Designing a minibinder against a mosquito glutathione S-transferase

A proline set within a helix is the landmark of this site on the N-terminal domain of an Anopheles gambiae glutathione S-transferase. Leucines and a phenylalanine form a hydrophobic patch around it, with more polar loops nearby.

Target sequence: PDYKVYYFNVKALGEPLRFLLSYGNLPFDDVRITREEWPALKPTMPMGQMPVLEVDGKKVHQSVAMSRYLANQVGLAG

Starting binder: SERDELRDILRQNIRAIAVLIRIFEELIGRHPMPEMIRILRSLRGYYREFKAAWANPDADLEEILFN

Backbone model:
């Protein structure tokens, strides 16, 4: 599957998200969104919020659901 | 307003950080690694900083979030 994670380009989120992708051995594209880019993207996001996970072109998760999905992919559901 | 927009972004990031803290606490509980502990400590620090920024009407939100 083609995975993308959309999130604000804030210092707090990059390293934790990259760690989760590496730990889960899942090839993700991380898509960092600037403050200036956000107004145009907000209407395209589920519930108008980030972070968002996109799987094979479909935005399927709000921030809470995405975190649970990522936790499942790294073996926390077990 | 511009400040309202930044406060909305800040709120979204506070929520995301809180969820990430819980994920890393669970990872550490299952299979601790030094990098997880360092990342959790960093997340907790940002959480406190962002919560303080939320409560401070004079905080420079753009600097806090993006710099």
């Amino acid at each position: 599957p083609d995975y993308k994670v959309y999130y604000f380009n804030v210092k707090a989120l990059g390293e934790p998200l990259r760690f989760l992708l590496s730990y889960g051995n899942l090839p993700f594209d991380d898509v960092r969104i600037t403050r200036e880019e956000w107004p145009a993207l907000k209407p395209t996001m589920p519930m108008g919020q980030m972070p968002v996970l996109e799987v094979d072109g479909k935005k399927v998760h709000q921030s809470v659901a995405m975190s649970r999905y990522l936790a499942n992919q790294v073996g926390l559901a077990g | 307003s511009e400040r309202d927009e930044l406060r909305d972004i800040l709120r979204q990031n506070i929520r995301a950080i809180a969820v990430l803290i819980r994920i890393f606490e669970e990872l550490i509980g299952r299979h601790p690694m030094p990098e997880m502990i360092r990342i959790l400590r960093s997340l907790r620090g940002y959480y406190r900083e962002f919560k303080a920024a939320w409560a401070n009407p004079d905080a420079d939100l753009e600097e806090i979030l993006f710099n």

All structures and binding effects here are computed predictions rather than measurements.

The binder has three helices. The first runs from target Arg35 past the Gln49 to Pro51 loop and on to that landmark, Pro16. The second covers target Ala12, Pro16 and Phe19, and the third reaches target Val10. Each mutant is made from, and compared with, the best binder so far, called the reference.

Changing Asn13 to Gln in helix 1 and Glu35 to Asn in helix 2 leaves predicted affinity about the same, so neither is kept. Gln13, like the asparagine, only grazes the target. Asn35 still rests on target Phe19 and removes a negative charge near target Glu15, but the pair shows no net benefit.

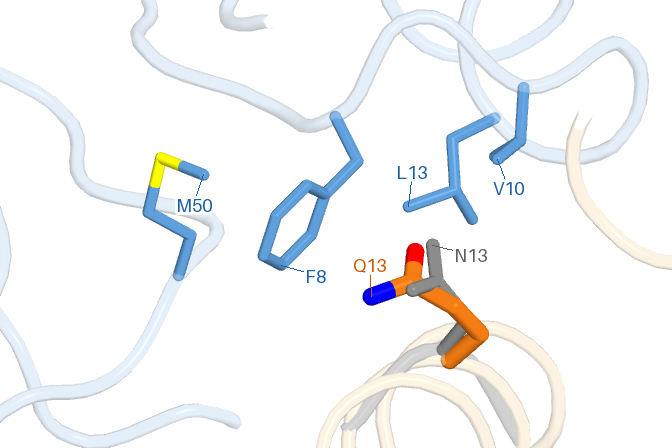
Asn13 to Gln, with the old side chain gray, the new one orange, and target Phe8, Val10, Leu13 and Met50 blue. In every panel, a dashed line is a polar contact in that particular model; the text follows the consensus of the predictions, so the two can differ.

The mutant combining Ile9 to Lys, Phe24 to Leu, Arg38 to Leu and Phe50 to Tyr underperforms badly in silico. In helix 1, Lys9 loses the isoleucine's packing on target Phe8 and Trp38, while Leu24 keeps target Phe19 but not Pro16 or Leu20. In helix 2, Leu38 gives up the salt bridge to target Glu15, and Tyr50 stays on target Ala12. The pose shifts, and any of these losses could contribute.

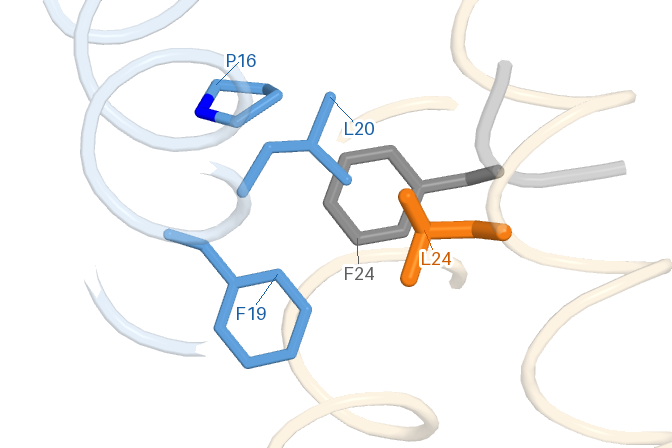
Phe24 to Leu beside target Pro16, Phe19 and Leu20.

Together, Leu6 to Phe, Glu26 to Asp, Leu65 to Phe and Phe66 to Leu roughly match the reference in silico and are not carried forward. The binder resettles, with Phe6 in helix 1 and Phe65 and Leu66 in helix 3 gathering on target Phe8, the latter two leaving Val10. Position 26 has no steady contact either way. Binder Asn13 gains hydrogen bonds while Glu2 and Asp8 lose salt bridges, perhaps an even trade.

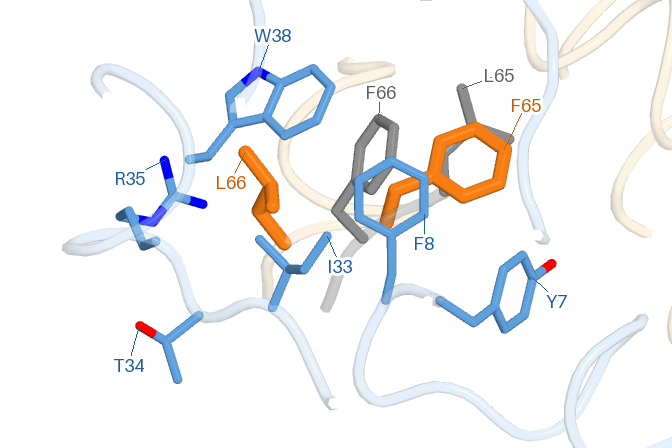
Phe66 to Leu and Leu65 to Phe near target Phe8, Arg35 and Trp38, with the old binder superposed on the new pose.

With Gln12 to Asp, Met33 to Glu, Glu35 to Gln and Leu43 to Tyr, the design is expected to be a much weaker binder. No reliable pose emerges, so only the old contacts can guide us. Gln12 hydrogen bonds to the backbone of target Met50, the loop residue Met33 lies on target Tyr23, and Glu35 and Leu43 cover target Phe19 and Pro16. New charges and extra bulk may fit these places poorly.

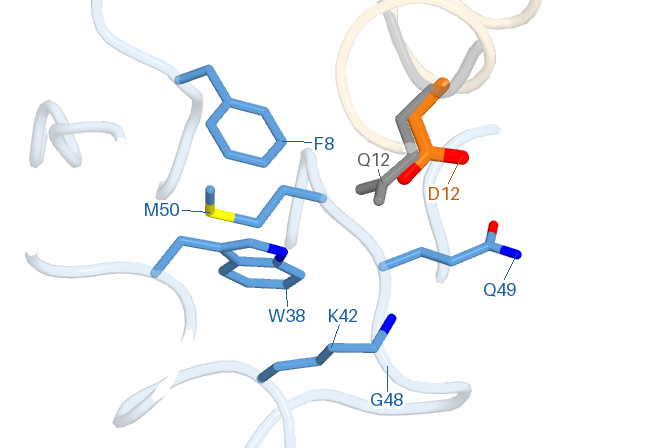
Gln12 to Asp, superposed on the reference pose, near target Phe8, Gln49 and Met50.

The set Asn13 to Ser, Phe24 to Tyr, Tyr46 to Leu and Asn56 to Asp is expected to enhance affinity, and this mutant becomes the reference. Tyr24 preserves the ring's packing on target Pro16, Phe19 and Leu20 and adds a hydrogen bond to the Pro16 backbone. Ser13 only brushes the target, Leu46 in helix 2 keeps target Ala12 but leaves Lys11, and loop position 56 remains out of contact. The hydroxyl of Tyr24 is an attractive explanation, though it is not isolated, and binder Arg11 also gains a hydrogen bond to target Gln49.

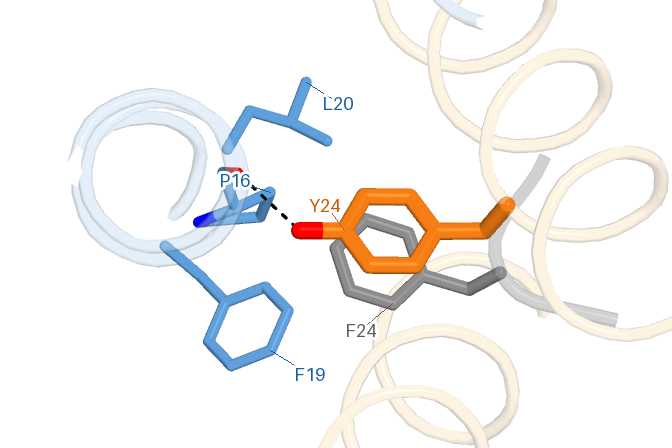
Phe24 to Tyr with target Pro16, Phe19 and Leu20.

Adding Leu20 to Val and Ala55 to Gly gives a mutant that outperforms the reference in silico and replaces it. In helix 1, the shorter Val20 trades target Pro16 and Leu17 for Leu13. Nearby, binder Ile17 also reaches target Leu13, and the backbone of binder Val19 hydrogen bonds to target Ser67, suggesting a better seated helix. Position 55 in helix 2 has no steady contact, though an indirect contribution is possible.

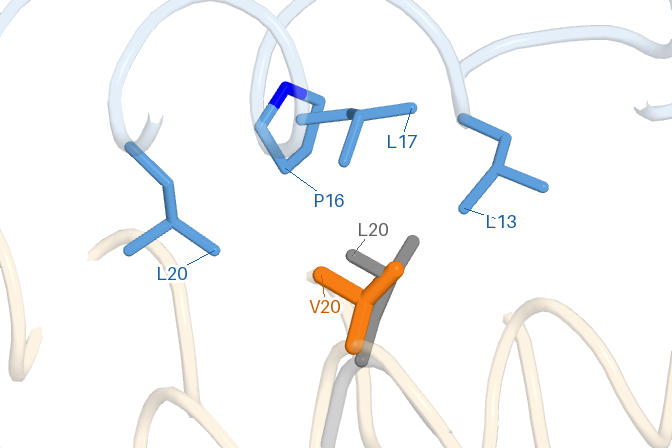
Binder Leu20 to Val among target Leu13, Pro16, Leu17 and Leu20.

Val20 to Ala with Glu62 to Phe is expected to reduce affinity sharply. Ala20 touches target Pro16 instead of Leu13, and the bond from binder Arg11 to target Gln49 disappears. In helix 3, Phe62 leans on target Arg35, which the glutamate only skimmed. Alanine may be too small, but removing an acid near that arginine could also matter.

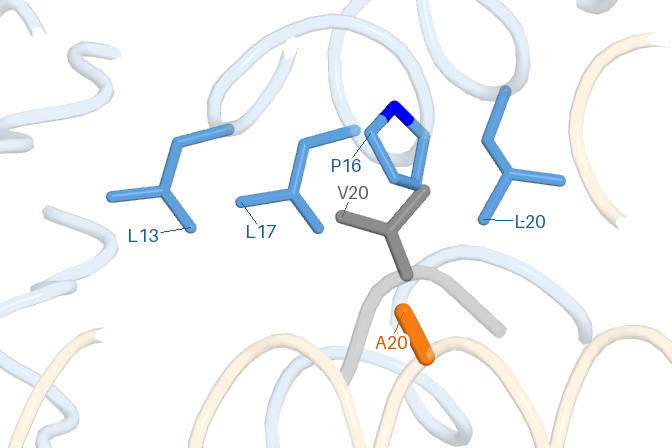
Val20 to Ala with target Leu13, Pro16, Leu17 and Leu20.

Combining Ser13 to Asp, Val20 to Leu, Tyr24 to Phe and Leu46 to Tyr is expected to give a far weaker binder. Binder Leu20 returns to target Pro16, Phe24 cannot make the backbone hydrogen bond, and Tyr46 holds the leucine's current partners, target Lys11 and Ala12. Besides these reversions, position 13 moves from target Val10 to Leu13, where a carboxylate is probably costly to desolvate. The pose shifts as well.

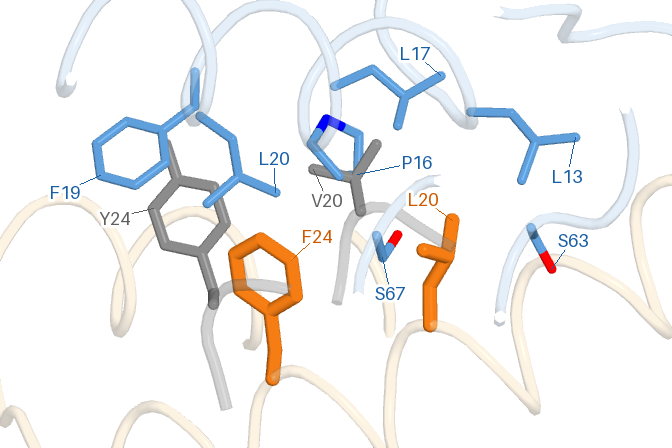
Tyr24 to Phe and Val20 to Leu near target Leu13, Pro16, Phe19 and Leu20.

The pair Arg11 to Leu and Val19 to Leu, both in helix 1, underperforms in silico. Leu11 loses the hydrogen bond to target Gln49 and finds no replacement. Leu19 stays against target Met66 and Ser67 but exchanges Ser63 for Pro51, and its backbone bond to Ser67 is gone. The new packing apparently does not repay the lost polar contacts.

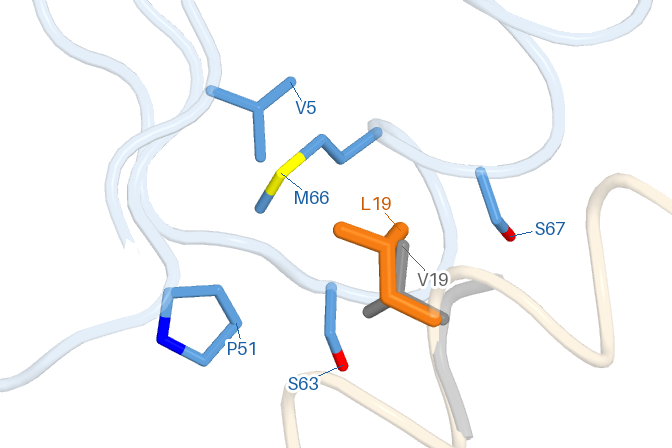
Val19 to Leu beside target Pro51, Ser63, Met66 and Ser67.

Gln12 to Tyr and Phe50 to Asp are together expected to reduce affinity greatly. Tyr12 bonds to the backbone of target His61 instead of Met50 and leaves Phe8. Asp50 swaps packing on target Val10 and Lys11 for a salt bridge to that lysine. Both new contacts look reasonable locally, but the binder shifts and loses others along helix 1.

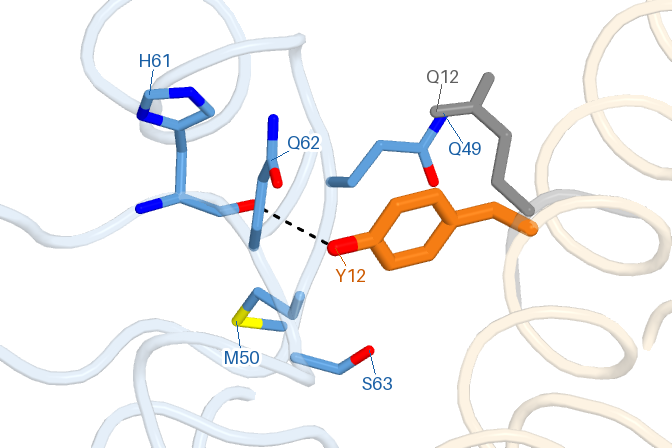
Gln12 to Tyr near target Gln49, Met50 and His61, with the old binder superposed on the new pose.

A mutant carrying Val20 to Met and Glu35 to Ile underperforms by a wide margin in silico. Ile35 still lies on target Phe19, while Met20 leaves target Leu13 for Pro16, Leu17 and Leu20. Hydrogen bonds to target Gln49 and Ser67 are lost, so the longer side chain may unseat helix 1 even as it touches more of the patch.

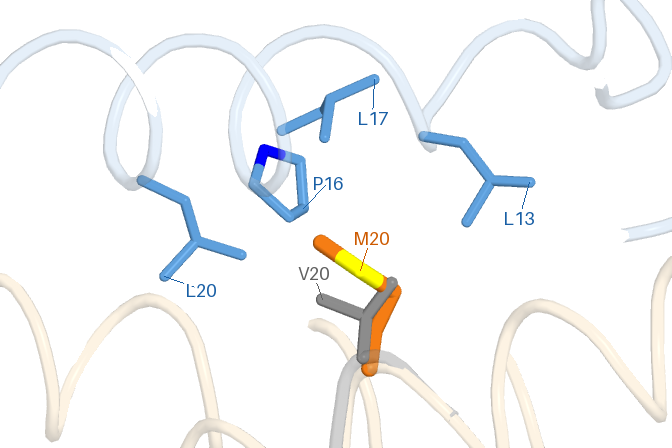
Val20 to Met among target Leu13, Pro16, Leu17 and Leu20.

Leu46 to Phe, on its own, is expected to enhance affinity and joins the reference. The ring keeps target Ala12 and releases Lys11. Around it, binder Ile17 gains target Ala12 and binder Arg38 regains its salt bridge to target Glu15, while binder Glu49 and Phe50 lose their contacts with Lys11. Helix 2 may sit better, but these mixed changes do not fully explain the gain.

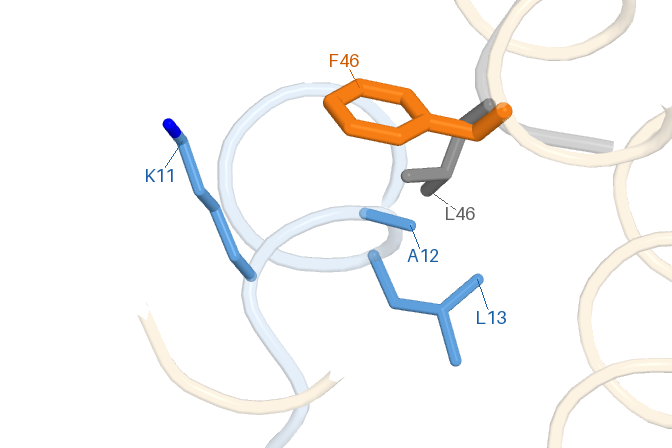
Leu46 to Phe beside target Lys11, Ala12 and Leu13.

With Glu2 to Arg, at the start of helix 1, the design is expected to be a weaker binder. A salt bridge to target Arg35 becomes a meeting of positive charges, and binder Glu5 loses its own bridge to that residue. Repulsion is the likely cause.

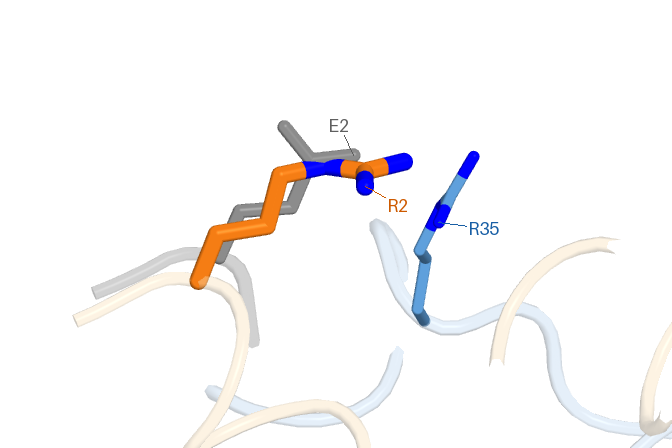
Glu2 to Arg next to target Arg35.

Ile9 to Thr combined with Tyr24 to Phe underperforms in silico. Thr9 still meets target Phe8 and Arg35, though with less hydrophobic surface to offer. Phe24 retains the ring contacts but lacks the bond to target Pro16. This again fits a useful tyrosine hydroxyl, although the two mutations cannot be separated.

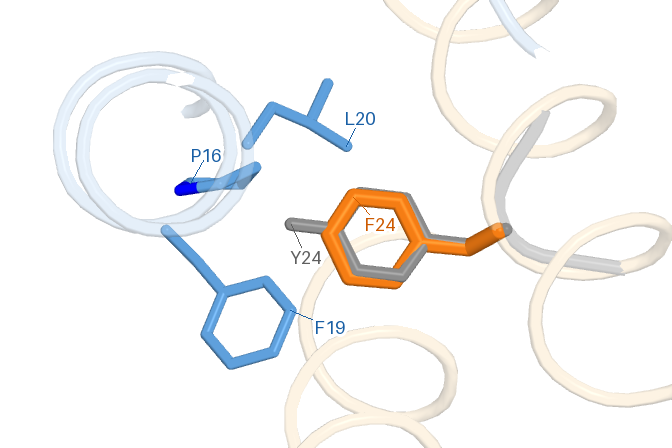
Tyr24 to Phe with target Pro16, Phe19 and Leu20.

Introducing Glu26 to Leu and Phe46 to Tyr is expected to reduce affinity severely. In the reference, Glu26 in helix 1 rests on target Ala71 and Phe46 on target Ala12, but the mutant cannot be placed with confidence. A hydroxyl at position 46 may be unwelcome, yet the starting design docks with one, so the cause stays open.

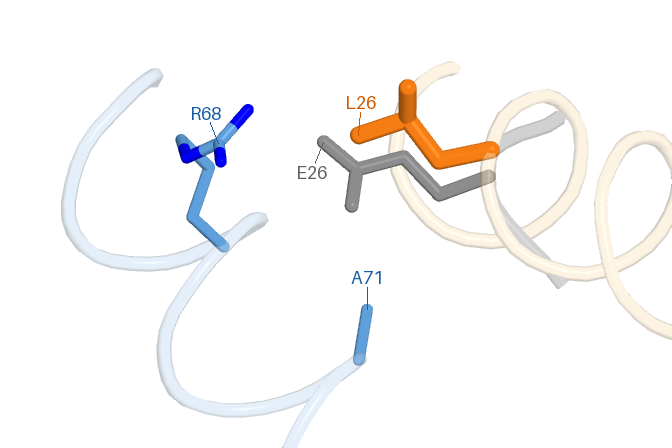
Glu26 to Leu, superposed on the reference pose, near target Arg68 and Ala71.

Arg15 to Trp, midway along helix 1, underperforms heavily in silico. The arginine hydrogen bonds to target Ser63 and the backbones of target Met50 and His61. Tryptophan lies against target Pro51 and Ser63 but makes none of those bonds, which suggests that bulk cannot replace the guanidinium's spread of donors.

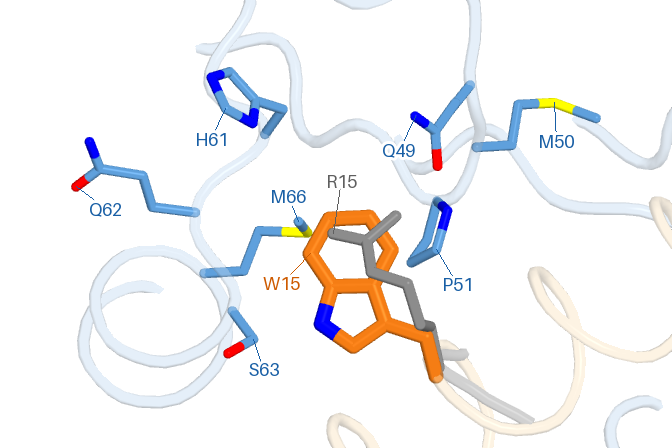
Arg15 to Trp among target Met50, Pro51, His61 and Ser63.

The best design overall carries Asn13 to Ser, Leu20 to Val, Phe24 to Tyr, Tyr46 to Phe, Ala55 to Gly and Asn56 to Asp. Its interface is confidently modelled, and it is expected to be a much stronger binder than the starting design.

Final binder: SERDELRDILRQSIRAIAVVIRIYEELIGRHPMPEMIRILRSLRGFYREFKAAWGDPDADLEEILFN

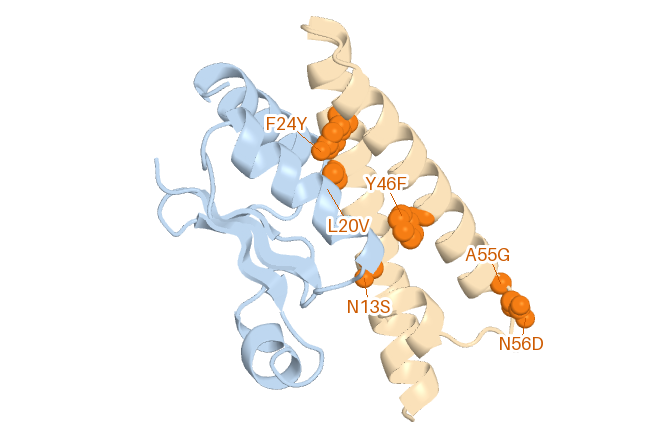
The final complex, with the target pale blue, the binder pale orange and side chains that differ from the start as orange spheres.

For this target, the predictions favor a first helix that combines hydrogen bonding with closely fitted packing. Binder Arg15 is the clearest polar anchor, supported by Arg11 and Gln12 along the target's Gln49 to Pro51 loop, with acids at binder positions 2 and 5 facing target Arg35. On the hydrophobic side they favor binder Phe46 over leucine against target Ala12 and, on evidence from combined mutations, binder Ile9 on target Phe8, a compact Val20 on target Leu13 and Tyr24 on target Pro16. They argue against a positive charge at position 2 or tryptophan at 15 and, less certainly, against replacing Gln12, putting acids at 13 or 50, or making residue 20 smaller or longer than valine.